Student: Which surface of the target, a PPC domain-containing protein from Actinomycetes, does this antibody Fv cover?

Tutor: Mostly loops, along with the end of a helix and parts of nearby strands. Nothing here is assayed: the structures and all effects on binding are a model's predictions.

Student: Numbering runs sequentially along each chain, with no antibody scheme. The target is: MHTTLQNSGPQRDYTVVFDPGEEVVQGLADFARQEELGPASFAAIGGFHGVEIGFYNIDTRGFDHIPFPYDQAEVLSLIGDISPGEDGPTVHGHVVLGCPDGAARGGHLLRGTIRPILIVTVEEMSHAVPSHH

The starting Fv is: VH: DVQLQESGPSLVKPSQTLSLTCSVTGDSVTNLHWSWIRKFPGNRLEYMGFVNKQLETYYNPSLKSRISITRDTSKNQYYLDLNSVTTEDTATYYCANRSLSYWGQGTLVTVSA VL: DIVLTQSPATLSVTPGNSVSLSCRASQSVGIHLHWYQQKSHESPRLLIKYIFWRASGIPSRFSGSGSGTDFTLSINSVETEDFGMYFCQQSFEWPFTFGGGTKLEIK

Predicted complex (target, then binder):
């Protein structure tokens, strides 16, 4: 994972580039912990080799796993936020994945292993974002 | 669990350089951004400066280039040097991370003749 | 530099009662306002980060509120261990600055 500080102003802006084999959810959480990041938003494009997506079930307060039948996915959109928490940063992302046949599938990103690259833009927020789950 | 411990002299003469060490345990000094904070008599706190993971430094303009913060990866330590001290630099000095979630115990430094 | 003004300077309270401590910024600091507790002979302890979020291990009787330039730390049902100094701090603009503090003392 390679991180570049793009703006050190009142709210920091970063580019975070993930290498093959890294996992984005834990990687963004580790990045936020190490940078001591406040509440932030992020957006990304790239590719996954291995991805787990879910649908939030309000009744169980948990995620129903959505089958993704391909080893490779185009990350057409990954958008989310990073929130402070008592036990460290919490990453919340929604993803749209391009399939080999051109179809799109998406859901709540539970886990994503990078291949060949994921480029993430991260922006610290100036106002509170109610991303409490 | 990250722990911070200040060390250095408790008494410094005017015009000398105050030099303090912060020893970091529980994580590598390369993994966070590290700061120095001081508390004057009368309960006034000052954020003196910090060094980021890339060794870029951010210093409070009130210190007028008298401050230097450096890091030593091999010792897992970072340092404060404050040049040309006066009695107005008498304070309790704390090492901390940039976001001030980890604090050392503090060390009182008195500047007097 | 952004000036943070805390009021009152001293707040006397009987344990069990609730209190509110004020912090006012000379300009907007967005969400970048934090609260610290310092008891006698101890280091400061982070209580609340980014206006609202309690730090790890902080009791739920501590809460933060406010926006822009006006911020409040609330302590519901003060306990004897809560007496000491309270500071606000902004990380919106360098240099980062602290308020002058509020001393919370037993009535």
């Amino acid at each position: 994972m390679h991180t570049t500080l793009q703006n050190s102003g009142p709210q920091r802006d970063y580019t975070v580039v993930f290498d093959p084999g890294e996992e984005v959810v834990q990687g963004l959480a580790d990045f936020a912990r190490q940078e001591e990041l406040g509440p932030a938003s992020f957006a990304a494009i790239g590719g996954f080799h291995g991805v787990e997506i879910g649908f939030y079930n309000i009744d169980t307060r948990g995620f129903d796993h959505i089958p993704f039948p391909y080893d490779q996915a185009e990350v057409l959109s990954l958008i989310g936020d990073i929130s402070p928490g008592e036990d460290g940063p919490t990453v919340h992302g929604h993803v749209v994945l391009g399939c080999p046949d051109g179809a799109a599938r998406g859901g709540h990103l539970l886990r994503g292993t990078i291949r060949p690259i994921l480029i993430v833009t991260v922006e610290e927020m100036s106002h509170a974002v109610p991303s409490h789950h | 669990d990250v722990q911070l411990q200040e060390s250095g002299p408790s008494l410094v003469k005017p015009s000398q350089t105050l030099s303090l060490t912060c020893s970091v345990t529980g994580d590598s000094v390369t993994n966070l951004h590290w700061s120095w904070i001081r508390k004057f008599p009368g309960n006034r706190l000052e954020y003196m400066g910090f060094v980021n993971k890339q060794l870029e430094t951010y210093y409070n303009p009130s210190l007028k280039s008298r401050i230097s913060i450096t890091r030593d990866t091999s010792k897992n330590q970072y340092y404060l040097d404050l040049n040309s001290v006066t009695t107005e630099d008498t304070a309790t000095y704390y090492c901390a991370n940039r976001s001030l979630s980890y604090w050392g115990q503090g060390t009182l430094v008195t500047v007097s003749a | 530099d952004i000036v943070l003004t805390q009021s009152p300077a001293t707040l006397s309270v009987t344990p069990g009662n609730s209190v509110s401590l004020s912090c006012r910024a000379s300009q907007s600091v967005g969400i970048h306002l934090h609260w610290y507790q310092q008891k006698s002979h101890e280091s400061p302890r982070l209580l609340i980060k980014y206006i609202f979020w309690r730090a790890s291990g902080i009791p739920s009787r501590f809460s933060g509120s406010g926006s822009g330039t006006d911020f409040t730390l609330s302590i519901n049902s003060v306990e004897t261990e809560d007496f000491g100094m309270y500071f606000c701090q902004q990380s919106f603009e360098w240099p980062f600055t602290f308020g002058g503090g509020t001393k919370l003392e037993i009535k």

The first trial changes VH Asn31 to Phe and VH Arg98 to His. What do the original residues touch?

Tutor: Asn31 grazes target Gln34. Arg98, in CDR-H3, hydrogen-bonds through its backbone to target Glu36 and lies near the like-charged target Arg12. The variant is a far poorer predicted binder. It has no reliable placement on the target, so neither replacement can be singled out.

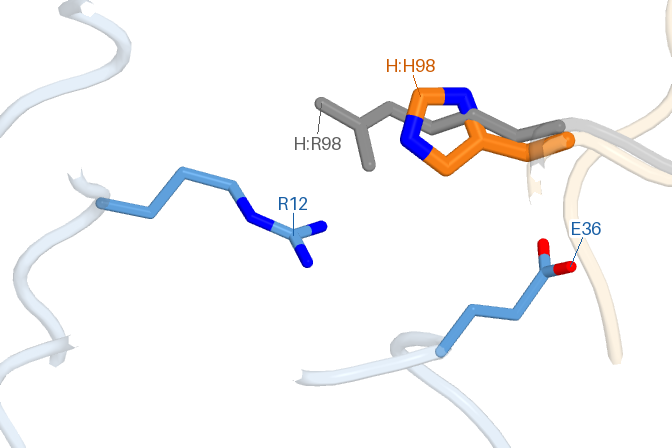
VH Arg98 to His, overlaid on the earlier pose near target Arg12 and Glu36, with the old side chain gray, the new one orange and target residues blue. In every panel, a dashed line is a polar contact in that particular model; the description keeps to bonds found in a majority of the models.

Student: What about VL Gly30 to His with VL Ile31 to Gln?

Tutor: In CDR-L1, Gly30 brushes target Ser126. Ile31 rests against target Pro39 and the Met125 to Ala128 stretch, with a backbone hydrogen bond to Ser126. The pair ranks lower, and its pose is uncertain. Polar Gln may suit that partly nonpolar patch poorly, or His may crowd it.

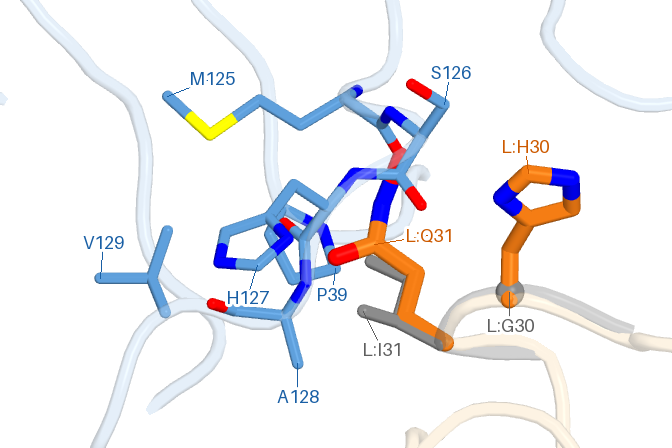
VL Gly30 to His and Ile31 to Gln, beside target Pro39 and Met125 through Val129.

Student: And VH Ser99 to Gln?

Tutor: Ser99 sits against target Glu36, hydrogen-bonding through both backbone and side chain. The replacement is predicted to impair binding. No dependable pose emerges, but Gln may be too long to reproduce the short hydroxyl's bond.

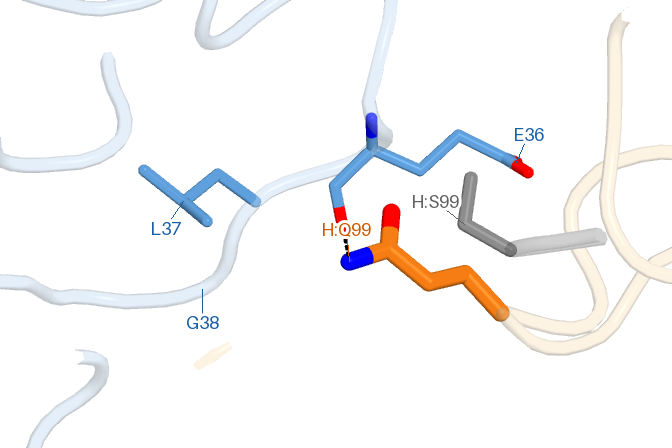
VH Ser99 to Gln, with target Glu36, Leu37 and Gly38.

Student: How does VL Lys49 to Arg fare?

Tutor: This framework lysine leans on target Pro84. With Arg, the Fv is less likely to bind, by the model, and its position is unresolved. The charge is unchanged, so the broader guanidinium group may be the difficulty.

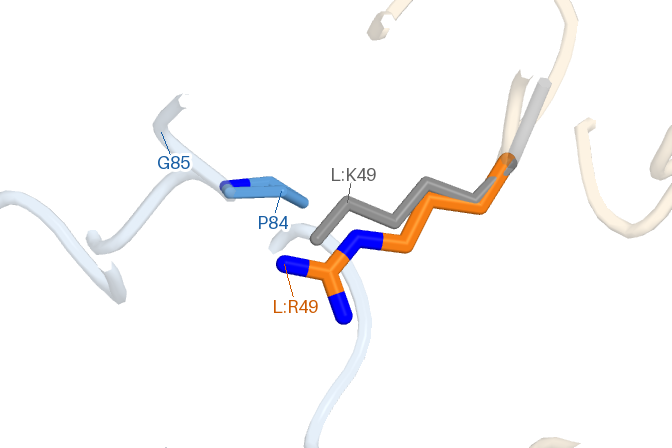
VL Lys49 to Arg, near target Pro84 and Gly85.

Student: Suppose VH Ser99 goes to Thr.

Tutor: This again alters the serine bonded to target Glu36. It ranks lower, without a trustworthy pose, so the starting Fv remains the current lead. Thr keeps a hydroxyl but adds a methyl. Taken with Gln, that suggests little spare room.

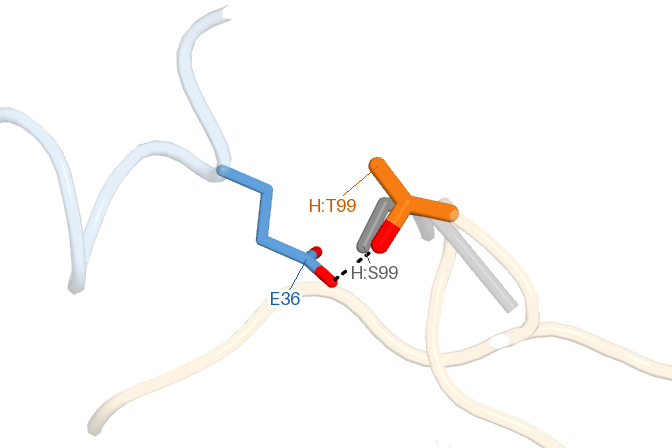
VH Ser99 to Thr, beside target Glu36.

Student: What happens with VL His32 to Asn?

Tutor: His32 hydrogen-bonds to the backbone of target Met125. The variant is a better predicted binder and becomes the current lead. Asn only skims target Gln11, and the bond is gone, so contacts don't explain the gain. Perhaps the ring was an awkward fit.

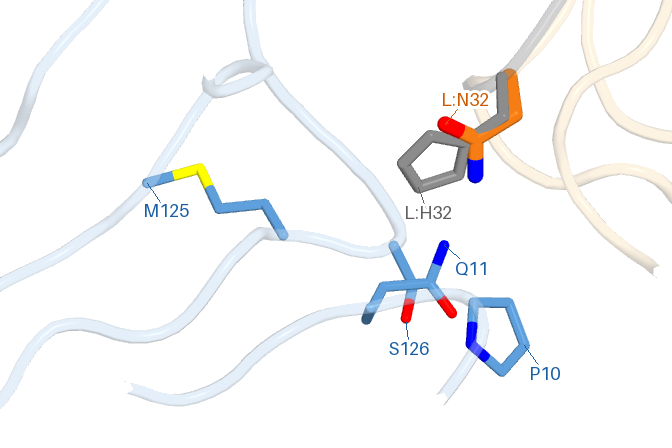
VL His32 to Asn, among target Pro10, Gln11, Met125 and Ser126.

Student: On that background, what of VL Trp94 to Tyr?

Tutor: Trp94, in CDR-L3, makes no lasting contact with the target. Tyr is predicted to improve binding and joins Asn32 in the current lead. It lies against target Gly9 and Pro10. VH Arg98 gains a hydrogen bond to the Pro10 backbone, and the backbones of VL Ser91 and Phe92 bond to target Gln11. The smaller ring probably lets this target loop settle closer.

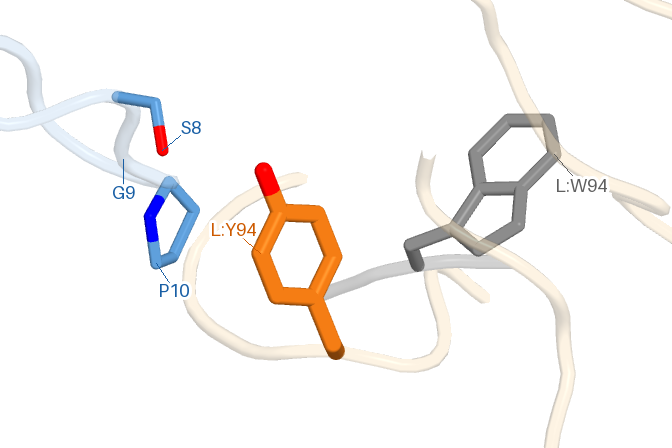
VL Trp94 to Tyr, with target Ser8, Gly9 and Pro10.

Student: Next is VL Ile31 to Pro.

Tutor: Ile31 still contacts target Pro39, Met125, His127 and Ala128, and bonds to the Ser126 backbone. The variant ranks about level, so Ile stays. Pro, which has no backbone NH, keeps only His127 and Ala128. VL Trp53 exchanges its Pro39 contact and Pro84 hydrogen bond for contacts with target Gly85 and His133, while VH Asn97 loses packing against target Glu36. The gains may offset the losses.

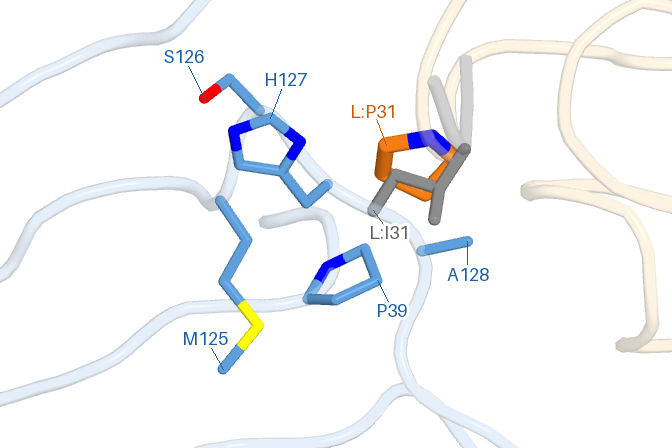
VL Ile31 to Pro, beside target Pro39 and Met125 through Ala128.

Student: What about VH Asn52 to Ser together with VL Ser91 to Asp?

Tutor: Asn52 just reaches target Leu5, and Ser91 has its backbone bond to target Gln11. This Fv is less likely to bind, by the model. Ser52 makes no consistent contact, and Asp91 only grazes target Pro10 and Gln11. VL Ile31 loses target Met125 and its Ser126 bond, and VL Trp53 loses target Pro39. A carboxylate at 91 could unsettle the light chain's fit, though its effect isn't isolated.

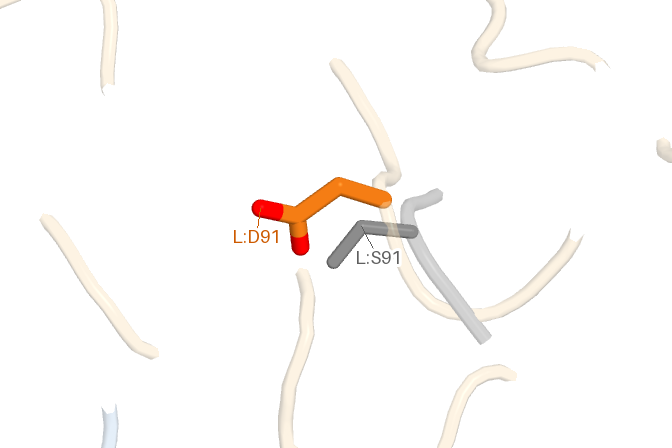
VL Ser91 to Asp, with no target residue near enough to draw.

Student: And VL Trp53 to Tyr with VL Phe92 to Asn?

Tutor: Trp53, in CDR-L2, covers target Pro39 and Pro84 and hydrogen-bonds to the Pro84 backbone. Phe92 bonds to target Gln11 through its own backbone. The pair ranks higher, and both enter the current lead. Tyr53 retains only the packing against Pro84, while Asn92 keeps the Gln11 bond. Shedding bulk may help, but the contacts show neither why nor which replacement matters.

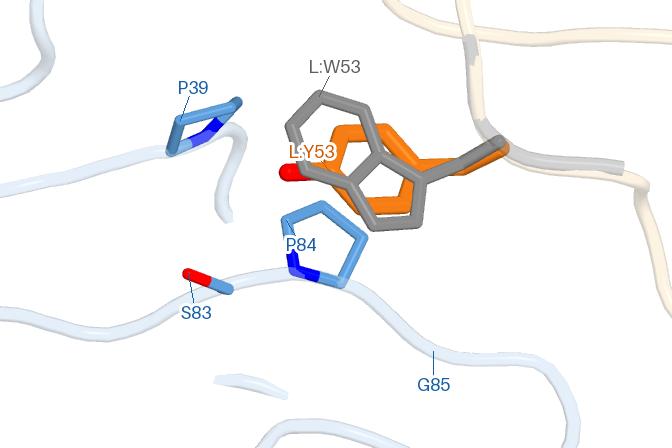
VL Trp53 to Tyr, near target Pro39, Ser83, Pro84 and Gly85.

Student: Where does VH Ser101 to Val leave things?

Tutor: Ser101 lies at the fringe of target Glu36. Val gives a poorer predicted binder. It presses against Glu36, and VL Tyr94 gains a bond to the target Ser8 backbone, but VH Leu32 loses its Glu36 contact. A branched, nonpolar group may disturb the carboxylate's surroundings.

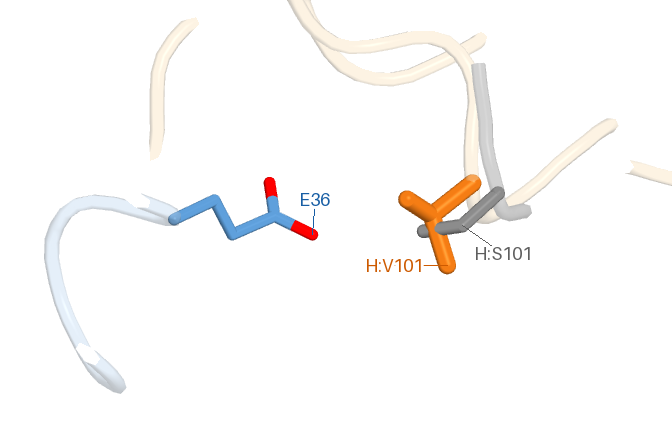
VH Ser101 to Val, beside target Glu36.

Student: What does VL Arg54 to Lys do?

Tutor: Arg54 forms a salt bridge with target Glu86. Predicted binding is essentially unchanged, and Arg is retained. Lys makes only glancing contact with Glu86, so the bridge may contribute little, or a nearby positive charge may suffice.

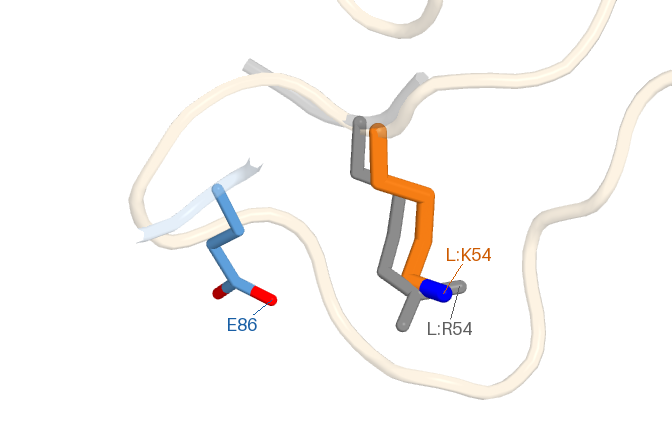
VL Arg54 to Lys, with target Glu86.

Student: And VL Asn92 to Met?

Tutor: Asn92 bonds through its backbone to target Gln11. The variant ranks about the same, leaving the current lead in place. Met preserves the bond and adds contact with target Ser126. Phe, Asn and Met all make that bond, as expected of a main-chain interaction.

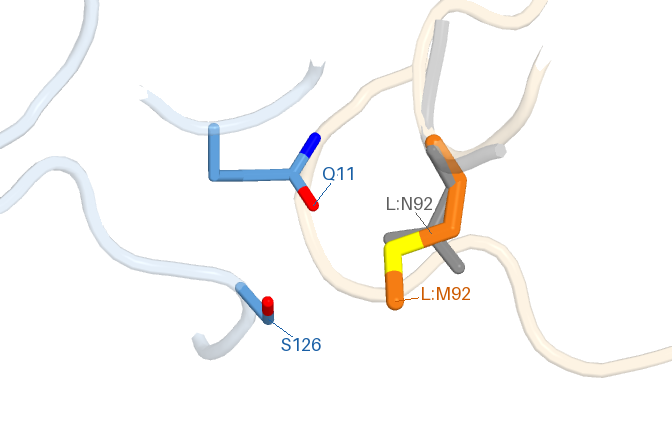
VL Asn92 to Met, near target Gln11 and Ser126.

Student: What of VH Asn52 to Phe with VH Arg98 to Asn?

Tutor: Asn52 brushes target Leu5 and Ser8. Arg98 bonds to the target Pro10 backbone and lies against target Arg12, despite their like charges. The pair is predicted to impair binding severely. Phe52 meets Leu5, but VH Gln54 loses that contact. Asn98 drops the Pro10 bond and only skims target Arg12 and Glu36, and VL Tyr94 loses target Gly9. Arginine's reach may matter, since both variants lacking it fall far, but each carries another replacement.

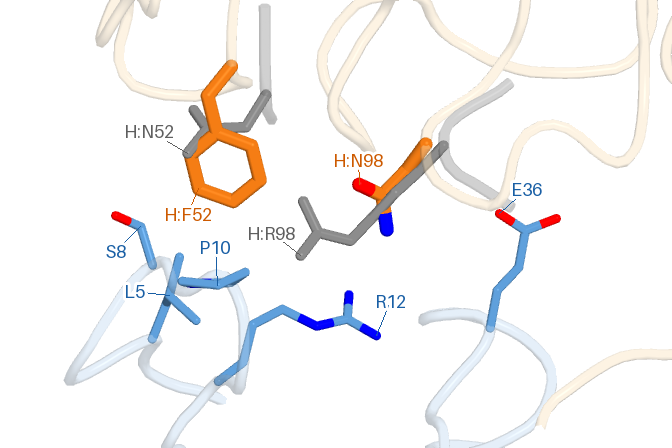
VH Asn52 to Phe and Arg98 to Asn, among target Leu5, Ser8, Pro10, Arg12 and Glu36.

Student: How about VL Asn32 to Leu?

Tutor: Asn32 lightly touches target Gln11, Met125 and Ser126. Leu is about as likely to bind, by the model, and isn't carried forward. It nestles against target Pro39 and Ser126. VH Arg98 gains contact with target Glu36 and VL Tyr50 with target Pro84, while VL Ile31 loses target Met125. Asn and Leu are similar in size, so fit may count more than polarity here.

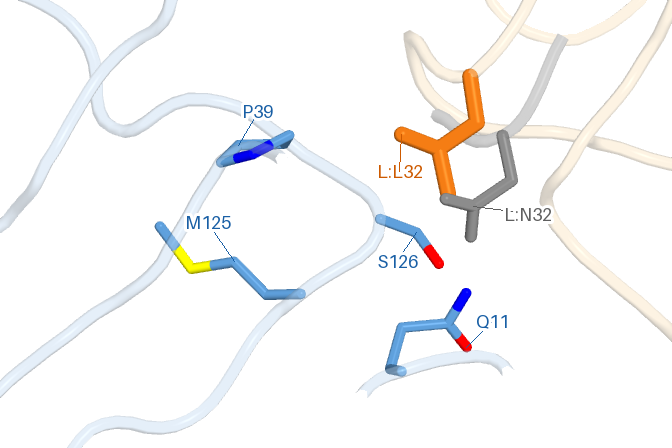
VL Asn32 to Leu, with target Gln11, Pro39, Met125 and Ser126.

Student: Which design is best overall?

Tutor: The one with VL His32 to Asn, Trp53 to Tyr, Phe92 to Asn and Trp94 to Tyr, and VH unchanged. It is a far better predicted binder than the start, with a confidently modelled interface.

Its sequence is: VH: DVQLQESGPSLVKPSQTLSLTCSVTGDSVTNLHWSWIRKFPGNRLEYMGFVNKQLETYYNPSLKSRISITRDTSKNQYYLDLNSVTTEDTATYYCANRSLSYWGQGTLVTVSA VL: DIVLTQSPATLSVTPGNSVSLSCRASQSVGINLHWYQQKSHESPRLLIKYIFYRASGIPSRFSGSGSGTDFTLSINSVETEDFGMYFCQQSNEYPFTFGGGTKLEIK

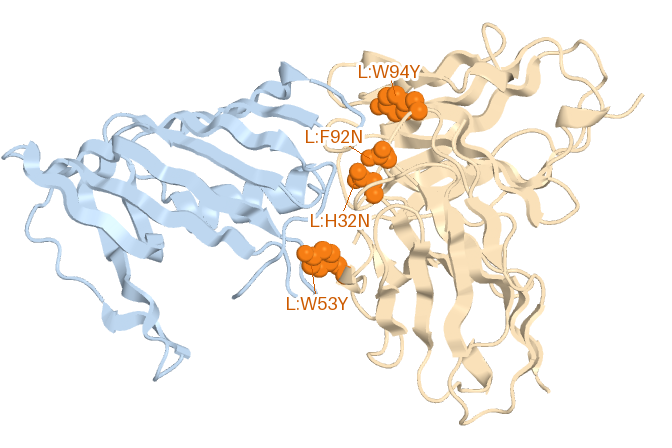
The final complex, with the target pale blue, the binder pale orange and side chains that differ from the start as orange spheres.

Student: So what does this target want from a binder?

Tutor: The predictions favor small polar partners for target Glu36, namely VH Asn97 and Ser99, with VH Leu32 alongside and VH Lys53 pairing with target Glu35. For the target's Gly9 to Gln11 loop, they favor Tyr at VL 94, backbone bonds from VL 91 and 92, and probably the long Arg at VH 98.

Nonpolar VL Ile31 covers target Pro39 and the Met125 to Ala128 stretch, though Pro is tolerated, and VL Tyr50 and Tyr53 lie against target Pro39 and Pro84 respectively. VL 32 accepts Asn or Leu, VL 54 Arg or Lys, and VL 92 Asn or Met.

The predictions disfavor enlarging VH Ser99, Val at VH 101, Arg at VL 49, His at VL 32 and Trp at VL 94. Gln at VL 31, Asp at VL 91 and replacing VH Asn52 or Arg98 are suspect, though only tried in pairs.